A tryptophan sits in a loop of our target, an Asp23/Gls24 family envelope stress response protein from Lawsonella. Near it lie a strand carrying an aspartate and a helix lined with aliphatic side chains. We followed a nanobody against this surface through successive rounds of mutation, each made on the best design so far, the incumbent. All structures and binding effects were computed, not measured.

The target sequence was: MTTVPFTLTDDLAAQLAAAVSQVPGVDHLDGGRFGETSTYTPTGIVKGISYDADTRRIRVAIAVRWPHNLIKVAQAVRRALYRGVPVPIDVYINDLVVPAAESHT

The starting nanobody was: QVKLQESGGGLVQPGGSLRLSCASSVPISSFSVVGWYRQAPGKQRELVAGISSRGNTGYADSVKGRFTISRDDAKNTVFLQMNSLTTEDTAVYYCNAIRNVRGILEDYWGQGTQVTVSS

In silico complex, binder last:
Amino acid sequence: MTTVPFTLTDDLAAQLAAAVSQVPGVDHLDGGRFGETSTYTPTGIVKGISYDADTRRIRVAIAVRWPHNLIKVAQAVRRALYRGVPVPIDVYINDLVVPAAESHT
Amino acid sequence: QVKLQESGGGLVQPGGSLRLSCASSVPISSFSVVGWYRQAPGKQRELVAGISSRGNTGYADSVKGRFTISRDDAKNTVFLQMNSLTTEDTAVYYCNAIRNVRGILEDYWGQGTQVTVSS
């Protein structure tokens, strides 16, 4: 008897996104420059969450709010999601956000 | 192996300017965030400025308006322009870069460059 393959459902992707957004220091979920870390659903796009069926891993991509420690925020995201899925979670940092008037390019 | 090398530090009078460089052995486009930190004698290392691969920048309150972080991808270098320096800016300045590697965040540090602001 083989196990049923894991599928990242629309409801689960939304639940993960909500949990990630509540972690202190996460500014937003970030799907990447080309949307490469997004889950496409019939009702829209869940940015910053994707599943790679070949490796059986979930990718979570975030932008971190200045001046939070980027590595510690990523670790907190992983800990927040660990118990909610039966597959490993990879956390990526794609951007840095300054929510005040200190953004410069 | 990724290596970061800071340069451009030195001795400068109050009110003067310096430009620090952080040269990378790999394309800086591979880093999601590059930051400048500093550590004064007897103090903890503090974040001074950061720049993301998308060009978003952040500055500590103590340096805003005086320091500018920038990047030049063709030169594989991130810069910190420091103007209107005061003795409070005296520290070793370190470059730090963060890269996403298959779900593992790796960060890299240079060895630092001394900046001394003194009359």

Numbering runs sequentially along each chain, without an antibody scheme. At the start, the nanobody's framework residue Leu47 rested against that tryptophan, the target's Trp66. In CDR2, Ser52, Arg54 and Asn56 converged on target Asp95, with Arg54 also forming a salt bridge to target Asp30. Ser32 of CDR1 and Asn100 of CDR3 hydrogen-bonded to the backbone of target Ile93. The binder's Val33, Ile98 and Leu105 covered a hydrophobic patch formed by the target's Leu70, Ile71, Ile93 and Leu96.

The first round, Thr57Asn in CDR2, left predicted affinity essentially unchanged. Either side chain only grazed target Val98, so this position apparently contributed little. Binder Asn100 picked up a hydrogen bond to target Asn94, binder Ser52 lost its packing against Asp95, and the incumbent stayed.

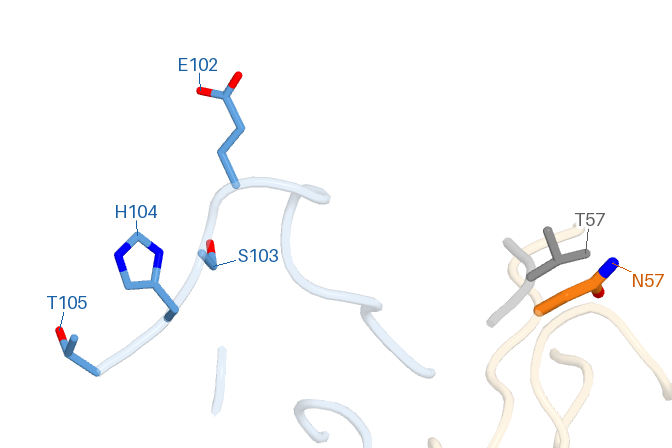
Thr57Asn near target Glu102, Ser103, His104 and Thr105, with the old side chain gray, the new one orange and target residues blue. The close-ups each come from a single predicted structure, whose polar contacts are dashed; the discussion ignores those that don't recur across predictions.

Next door, Gly58Asp made predicted affinity fall sharply. The glycine had lain just within reach of the target's Trp66 and Val98, and with aspartate the complex could not be modelled reliably. A charged group beside such nonpolar residues would plausibly be costly to strip of water. The mutation was dropped.

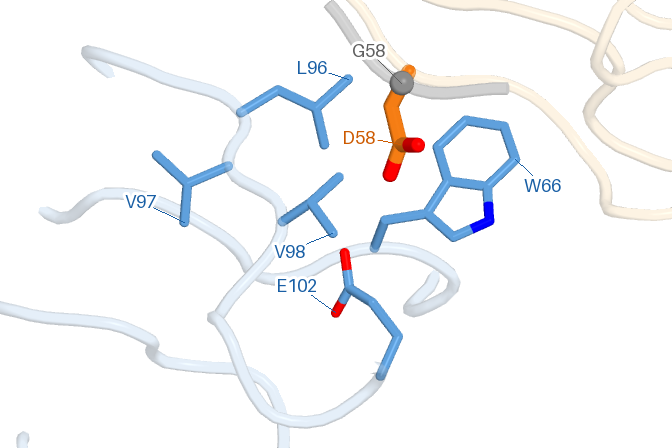
Gly58Asp with target Trp66, Leu96, Val97, Val98 and Glu102.

Asn100Asp/Leu105Arg, in CDR3, was predicted to be severely damaging. Asn100 had bonded to the backbone of target Ile93, and Leu105 had nestled against target Ile71 and Ile93. The variant had no dependable pose and was discarded. Losing a side-chain hydrogen-bond donor or pushing a charge into a hydrophobic patch could each have been responsible.

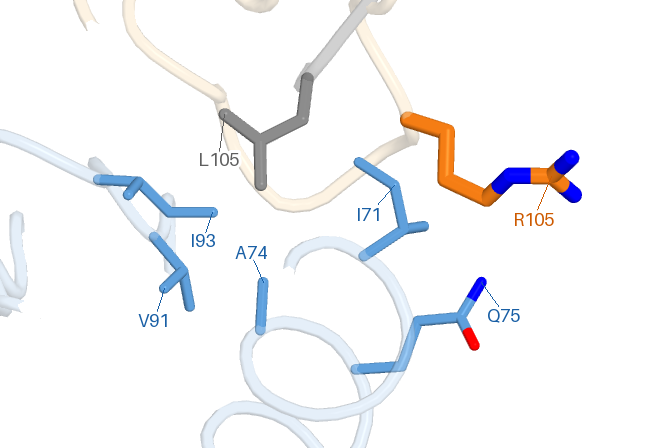
Leu105Arg with target Ile71, Ala74, Val91 and Ile93.

With Gly58Met/Arg102Asn, predicted affinity was lower, and the incumbent held. Methionine reached the target's Trp66, Leu96, Val97 and Val98, while binder position 102 remained at the fringe of target Tyr92. So the added contact did not pay off. Position 58 may have had little room for a side chain, although the second mutation clouded that reading.

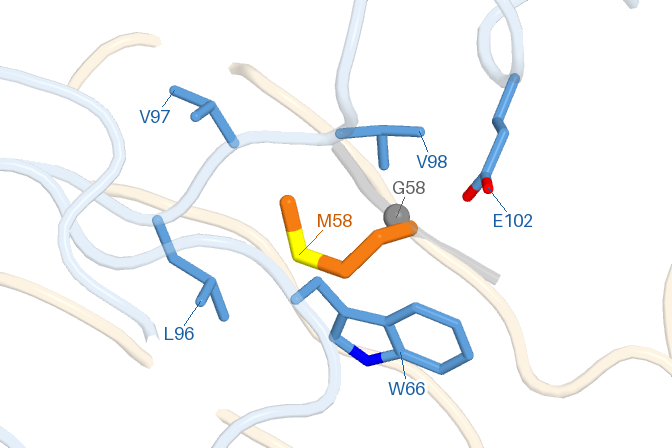
Gly58Met with target Trp66, Leu96, Val97 and Val98.

Gly50Gln, in CDR2, raised predicted affinity and became the incumbent. Glycine had scarcely reached the target's Trp66 and Leu96, whereas glutamine lay against the tryptophan, probably filling vacant space beside the ring. The binder's Ser32, Arg54 and Leu105 also gained packing with target Ile93, Asn94 and Ala74, respectively, though binder Val33 drew away from Leu96.

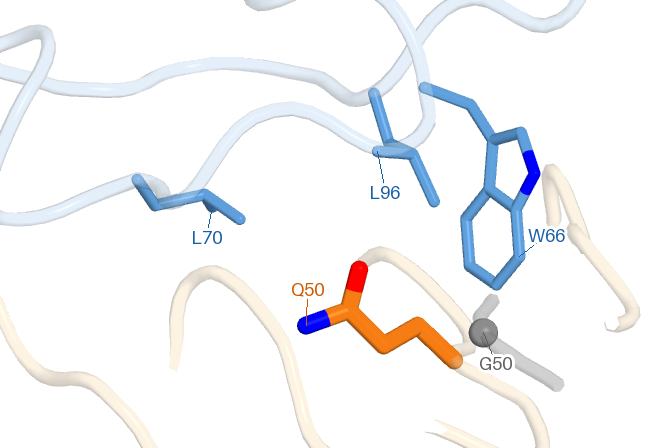
Gly50Gln with target Trp66, Leu70 and Leu96.

Predicted affinity rose with Arg102Asp/Leu105Met in CDR3, and both mutations were carried forward. Leucine had touched the target's Ile71, Ala74 and Ile93. The more flexible methionine kept the latter two and traded Ile71 for Val91 and Tyr92. Asp102 made only glancing contact with target Arg57 and Asp90. Meanwhile, the binder's Asn100 and Gly103 moved their hydrogen bonds to the backbone of target Val91. The loop seemed to fit the strand better, but neither mutation could be credited alone.

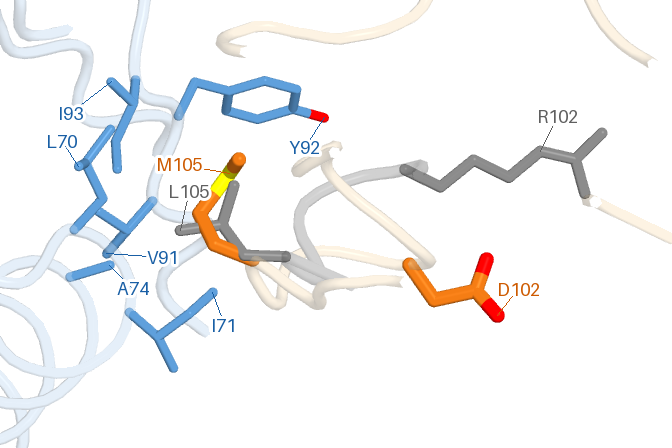
Arg102Asp/Leu105Met with target Ile71, Ala74, Val91, Tyr92 and Ile93.

Arg54Trp/Gly103Val brought a steep fall in predicted affinity and was rejected. Tryptophan leaned against target Arg33 and Asp95 and bonded to the backbone of Asn94, but it could not replace the arginine's salt bridges to Asp30 and Asp95. Valine gave up the glycine's backbone hydrogen bonds to target Arg78 and Val91. Lost charge pairing was a plausible cause, though it was not tested separately.

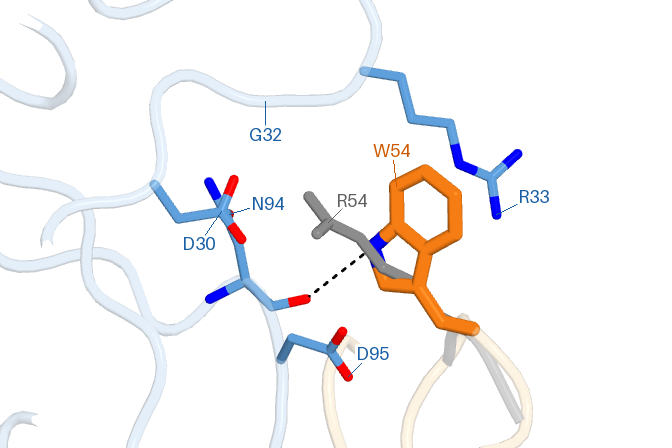
Arg54Trp with target Asp30, Arg33, Asn94 and Asp95.

Ser53Gly, in CDR2, was predicted to be tolerated, without displacing the incumbent. The serine had only skirted the target's Arg33 and Asn94, and glycine still skirted Arg33. The hydroxyl appeared dispensable.

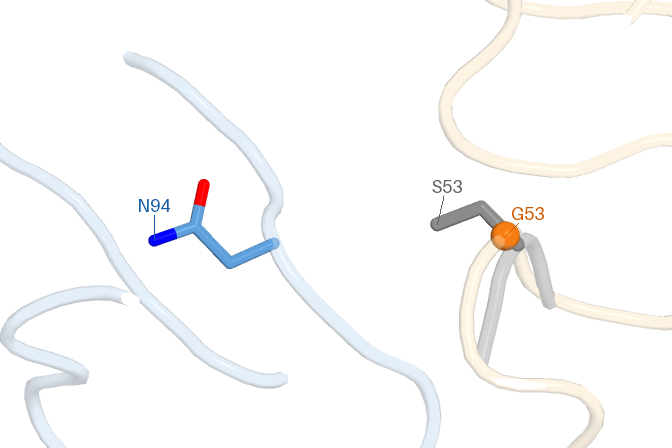
Ser53Gly beside target Asn94.

For Ser52Asp/Gly58Arg, predicted affinity was far lower. Ser52 had hydrogen-bonded to target Asp95, so an aspartate there would have set one carboxylate against another. Arginine would also have put a long, charged side chain beside target Trp66 and Val98. No convincing complex emerged to tell these explanations apart, and the pair was abandoned.

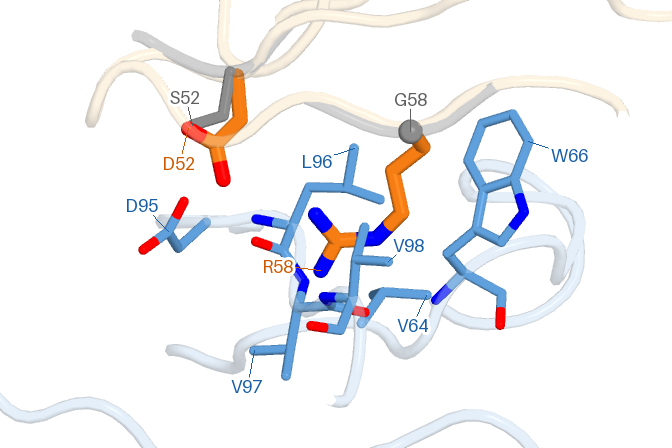
Ser52Asp/Gly58Arg laid onto the earlier design's pose, with target Trp66, Asp95, Leu96 and Val98.

Asn100Leu/Gly103Tyr was predicted to be strongly damaging and was not kept. Leucine still met target Tyr92 but could not hydrogen-bond to the backbone of Val91. Tyrosine lay against target Arg57 and Asp90 and lacked the glycine's backbone bonds. Binder Met105 also lost target Ala74 and Val91, suggesting that the disturbance had spread along CDR3.

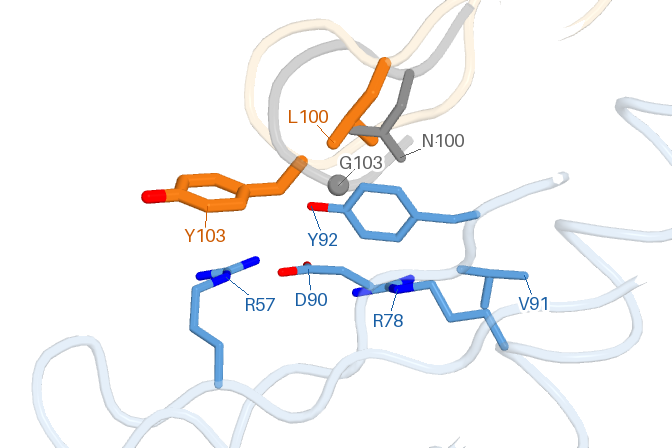
Asn100Leu/Gly103Tyr with target Arg57, Arg78, Asp90, Val91 and Tyr92.

Predicted affinity hardly moved with Ser32Asp/Tyr59Asn, so the incumbent remained. Like the serine, Asp32 hydrogen-bonded to the backbone of target Ile93, and binder position 59 stayed marginal to target Trp66. Elsewhere, gains and losses seemed to cancel: binder Ile98 reached target Ile71, for instance, while Gly103 and Met105 let go of target Val91.

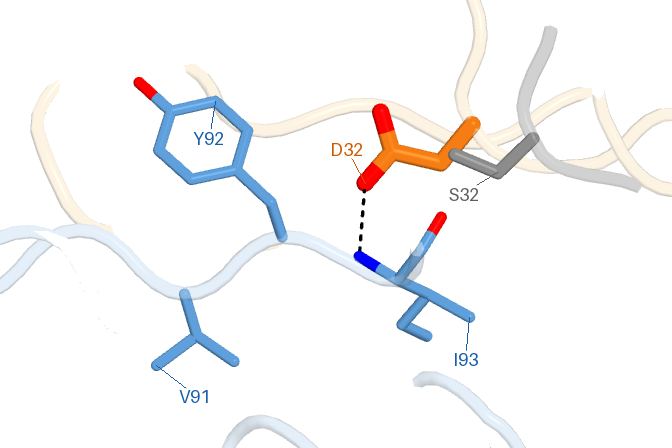
Ser32Asp with target Val91, Tyr92 and Ile93.

Ser32Arg was likewise neutral in the prediction and was not adopted. Arginine preserved the bond to the backbone of target Ile93 and added one to Asn94. Since serine, aspartate and arginine all kept the Ile93 bond, side-chain charge seemed to matter little here.

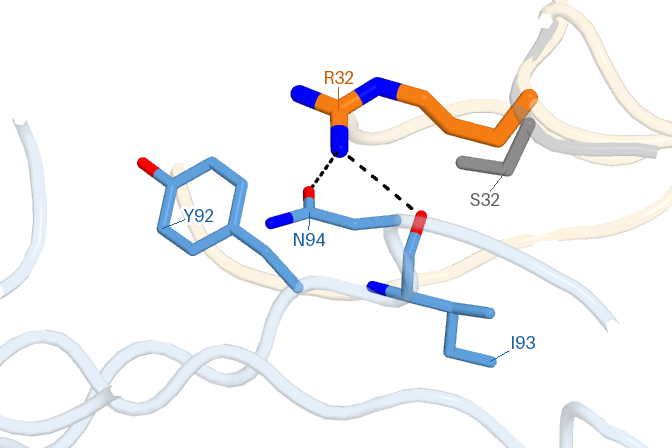
Ser32Arg with target Tyr92, Ile93 and Asn94.

Arg99Glu reversed a charge in CDR3 and left predicted affinity about level. Neither residue made lasting contact with the target, which probably explained the indifference. The incumbent kept its arginine.

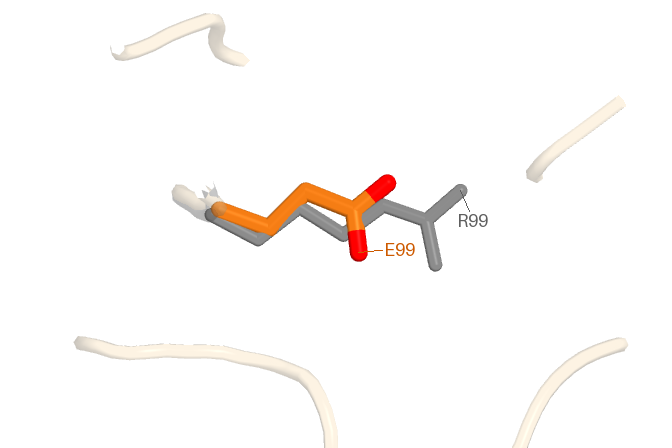
Arg99Glu, with no target residue close enough to be drawn.

With Ser52Leu/Gly58Ala, predicted affinity fell a long way. Leucine retained contact with target Asp95 and Leu96 but had no hydroxyl to offer the aspartate, and alanine pressed against target Trp66 and Leu96. Binder Arg54 lost its salt bridge to Asp95, and binder Ser32 its bond to Ile93. Extra bulk at either position may have unseated this polar network. The variant was set aside.

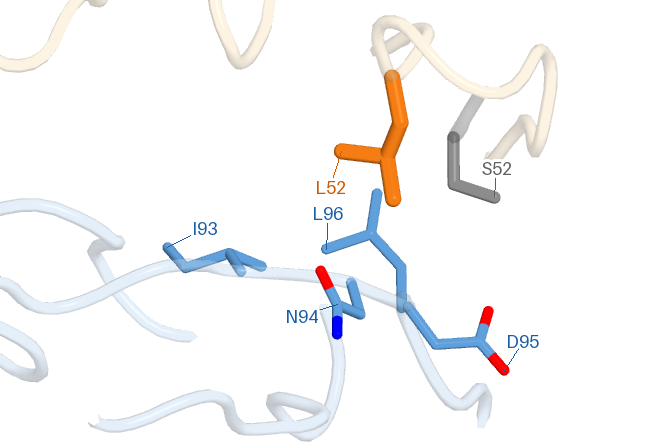
Ser52Leu with target Ile93, Asn94, Asp95 and Leu96.

Ser52Lys/Asn56Gly was predicted to be heavily damaging and went no further. Both original side chains had hydrogen-bonded to target Asp95, and Asn56 also to the backbone of Leu96. Lysine might seem a natural partner for an aspartate, yet the variant could not be placed with confidence. Perhaps it was too long for the serine's niche, or glycine left the loop too loose.

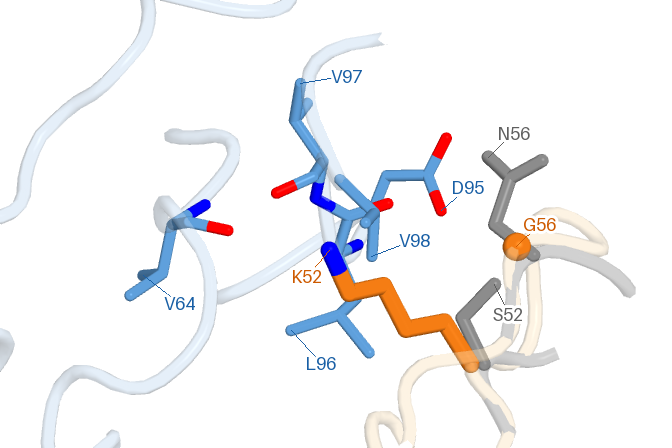
Ser52Lys/Asn56Gly laid onto the earlier design's pose, with target Asp95, Leu96, Val97 and Val98.

Asn100Lys lowered predicted affinity, leaving the incumbent in place. Lysine lay against target Tyr92 and hydrogen-bonded to it, but the asparagine's bond to the backbone of Val91 disappeared, as did that of binder Gly103. This single mutation suggested that a short amide suited the target's strand better than a long amine.

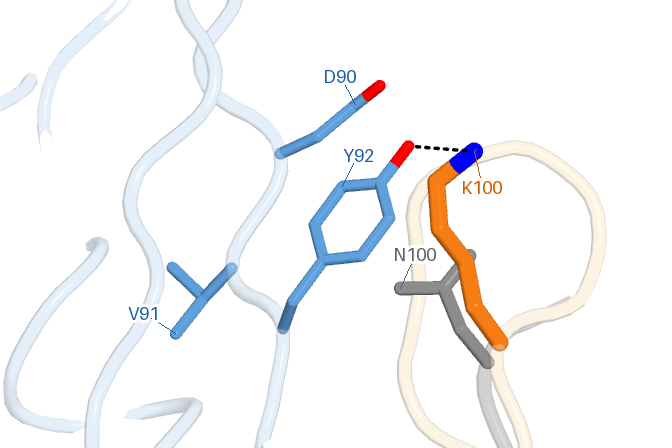
Asn100Lys with target Asp90, Val91 and Tyr92.

Predicted affinity was much lower for Gly58Phe/Asn100Met, which was also rejected. No trustworthy pose was found. Phenylalanine could have crowded target Trp66, and methionine could not have made the asparagine's hydrogen bond to Val91. Both ideas agreed with earlier substitutions at these positions.

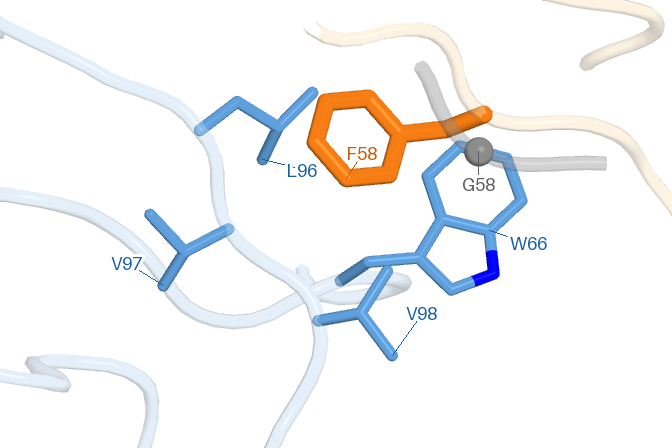
Gly58Phe with target Trp66, Leu96, Val97 and Val98.

Gly103Pro/Glu106Asp was predicted to be tolerated, though it did not take over. Proline lost the glycine's backbone bonds to target Arg78 and Val91, while binder position 106 stayed at the edge of target Ile71. Binder Asn100 switched back to the backbone of Ile93, and Met105 exchanged Val91 for Ile71. CDR3 apparently had another workable arrangement, so those glycine bonds alone were unlikely to explain the earlier falls with valine and tyrosine.

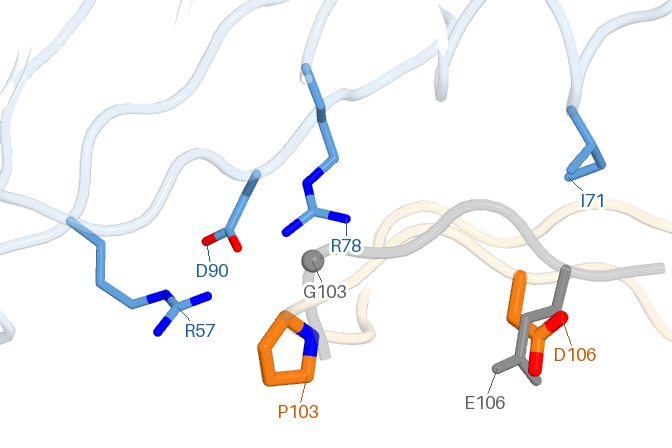
Gly103Pro/Glu106Asp with target Arg57, Ile71, Arg78 and Asp90.

Asn56Val/Val101Met was predicted to be advantageous and became the incumbent. Val56 gave up the asparagine's hydrogen bonds to target Asp95 and Leu96 and made hydrophobic contact with Leu96 instead. Met101 brushed the target's Asp90, Val91 and Tyr92, where valine had made no stable contact. Binder Ser53 gained a backbone bond to target Arg33, Ile98 reached Ile71, and Asn100 moved to the Ile93 backbone as CDR3 loosened its hold on Val91. Better nonpolar packing may have outweighed the lost bonds, but the two mutations' shares were unresolved.

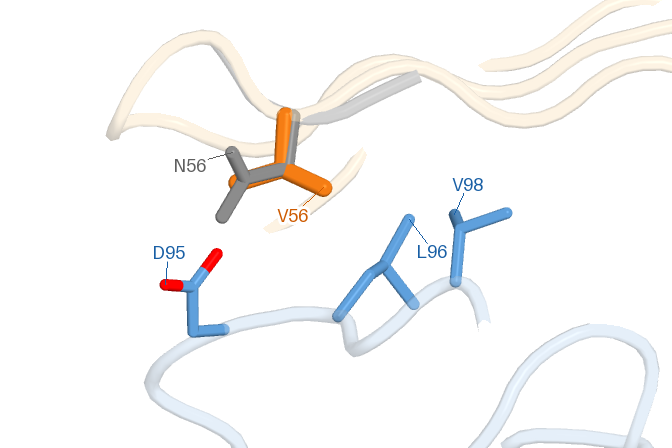
Asn56Val with target Asp95, Leu96 and Val98.

That design was the best overall, carrying Gly50Gln/Asn56Val/Val101Met/Arg102Asp/Leu105Met. Its predicted affinity was far higher than that of the starting nanobody, and its interface was modelled with confidence. In this complex, binder Asp102 formed a salt bridge with target Arg59 and a hydrogen bond to Tyr92, despite lying near the like-charged Asp90.

The final sequence was: QVKLQESGGGLVQPGGSLRLSCASSVPISSFSVVGWYRQAPGKQRELVAQISSRGVTGYADSVKGRFTISRDDAKNTVFLQMNSLTTEDTAVYYCNAIRNMDGIMEDYWGQGTQVTVSS

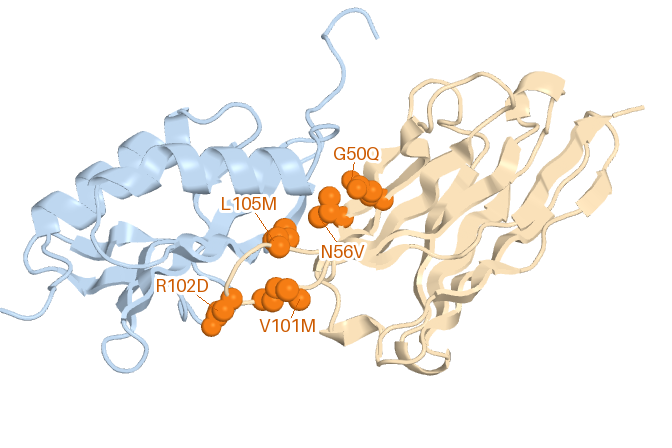
The whole final complex, with the target pale blue, the binder pale orange and side chains that differ from the start as orange spheres.

So what did this target want from a binder? Around its Trp66, the predictions favored Leu47 joined by glutamine at binder position 50, the only gain traced to a single mutation. Around its Asp95, they favored a small hydroxyl at 52 and an arginine at 54 that also reached Asp30, while 56 could be a compact hydrophobe against Leu96. Along the strand from Asp90 to Ile93, they favored asparagine at 100 to bond with the target's backbone, with methionine at 101 and aspartate at 102 as members of successful pairs. Over the target's Leu70, Ile71 and Ile93, they favored nonpolar side chains, namely the binder's Val33, Ile98 and Met105. Binder positions 32, 53, 57, 59, 99 and 106 accepted the changes tried.

The predictions argued against any side chain tried in place of Gly58, and against replacing Asn100. With less certainty, because those mutations came in pairs, they also disfavored bulk or charge at 52, loss of the arginine at 54, valine or tyrosine at 103, and a positive charge at 105.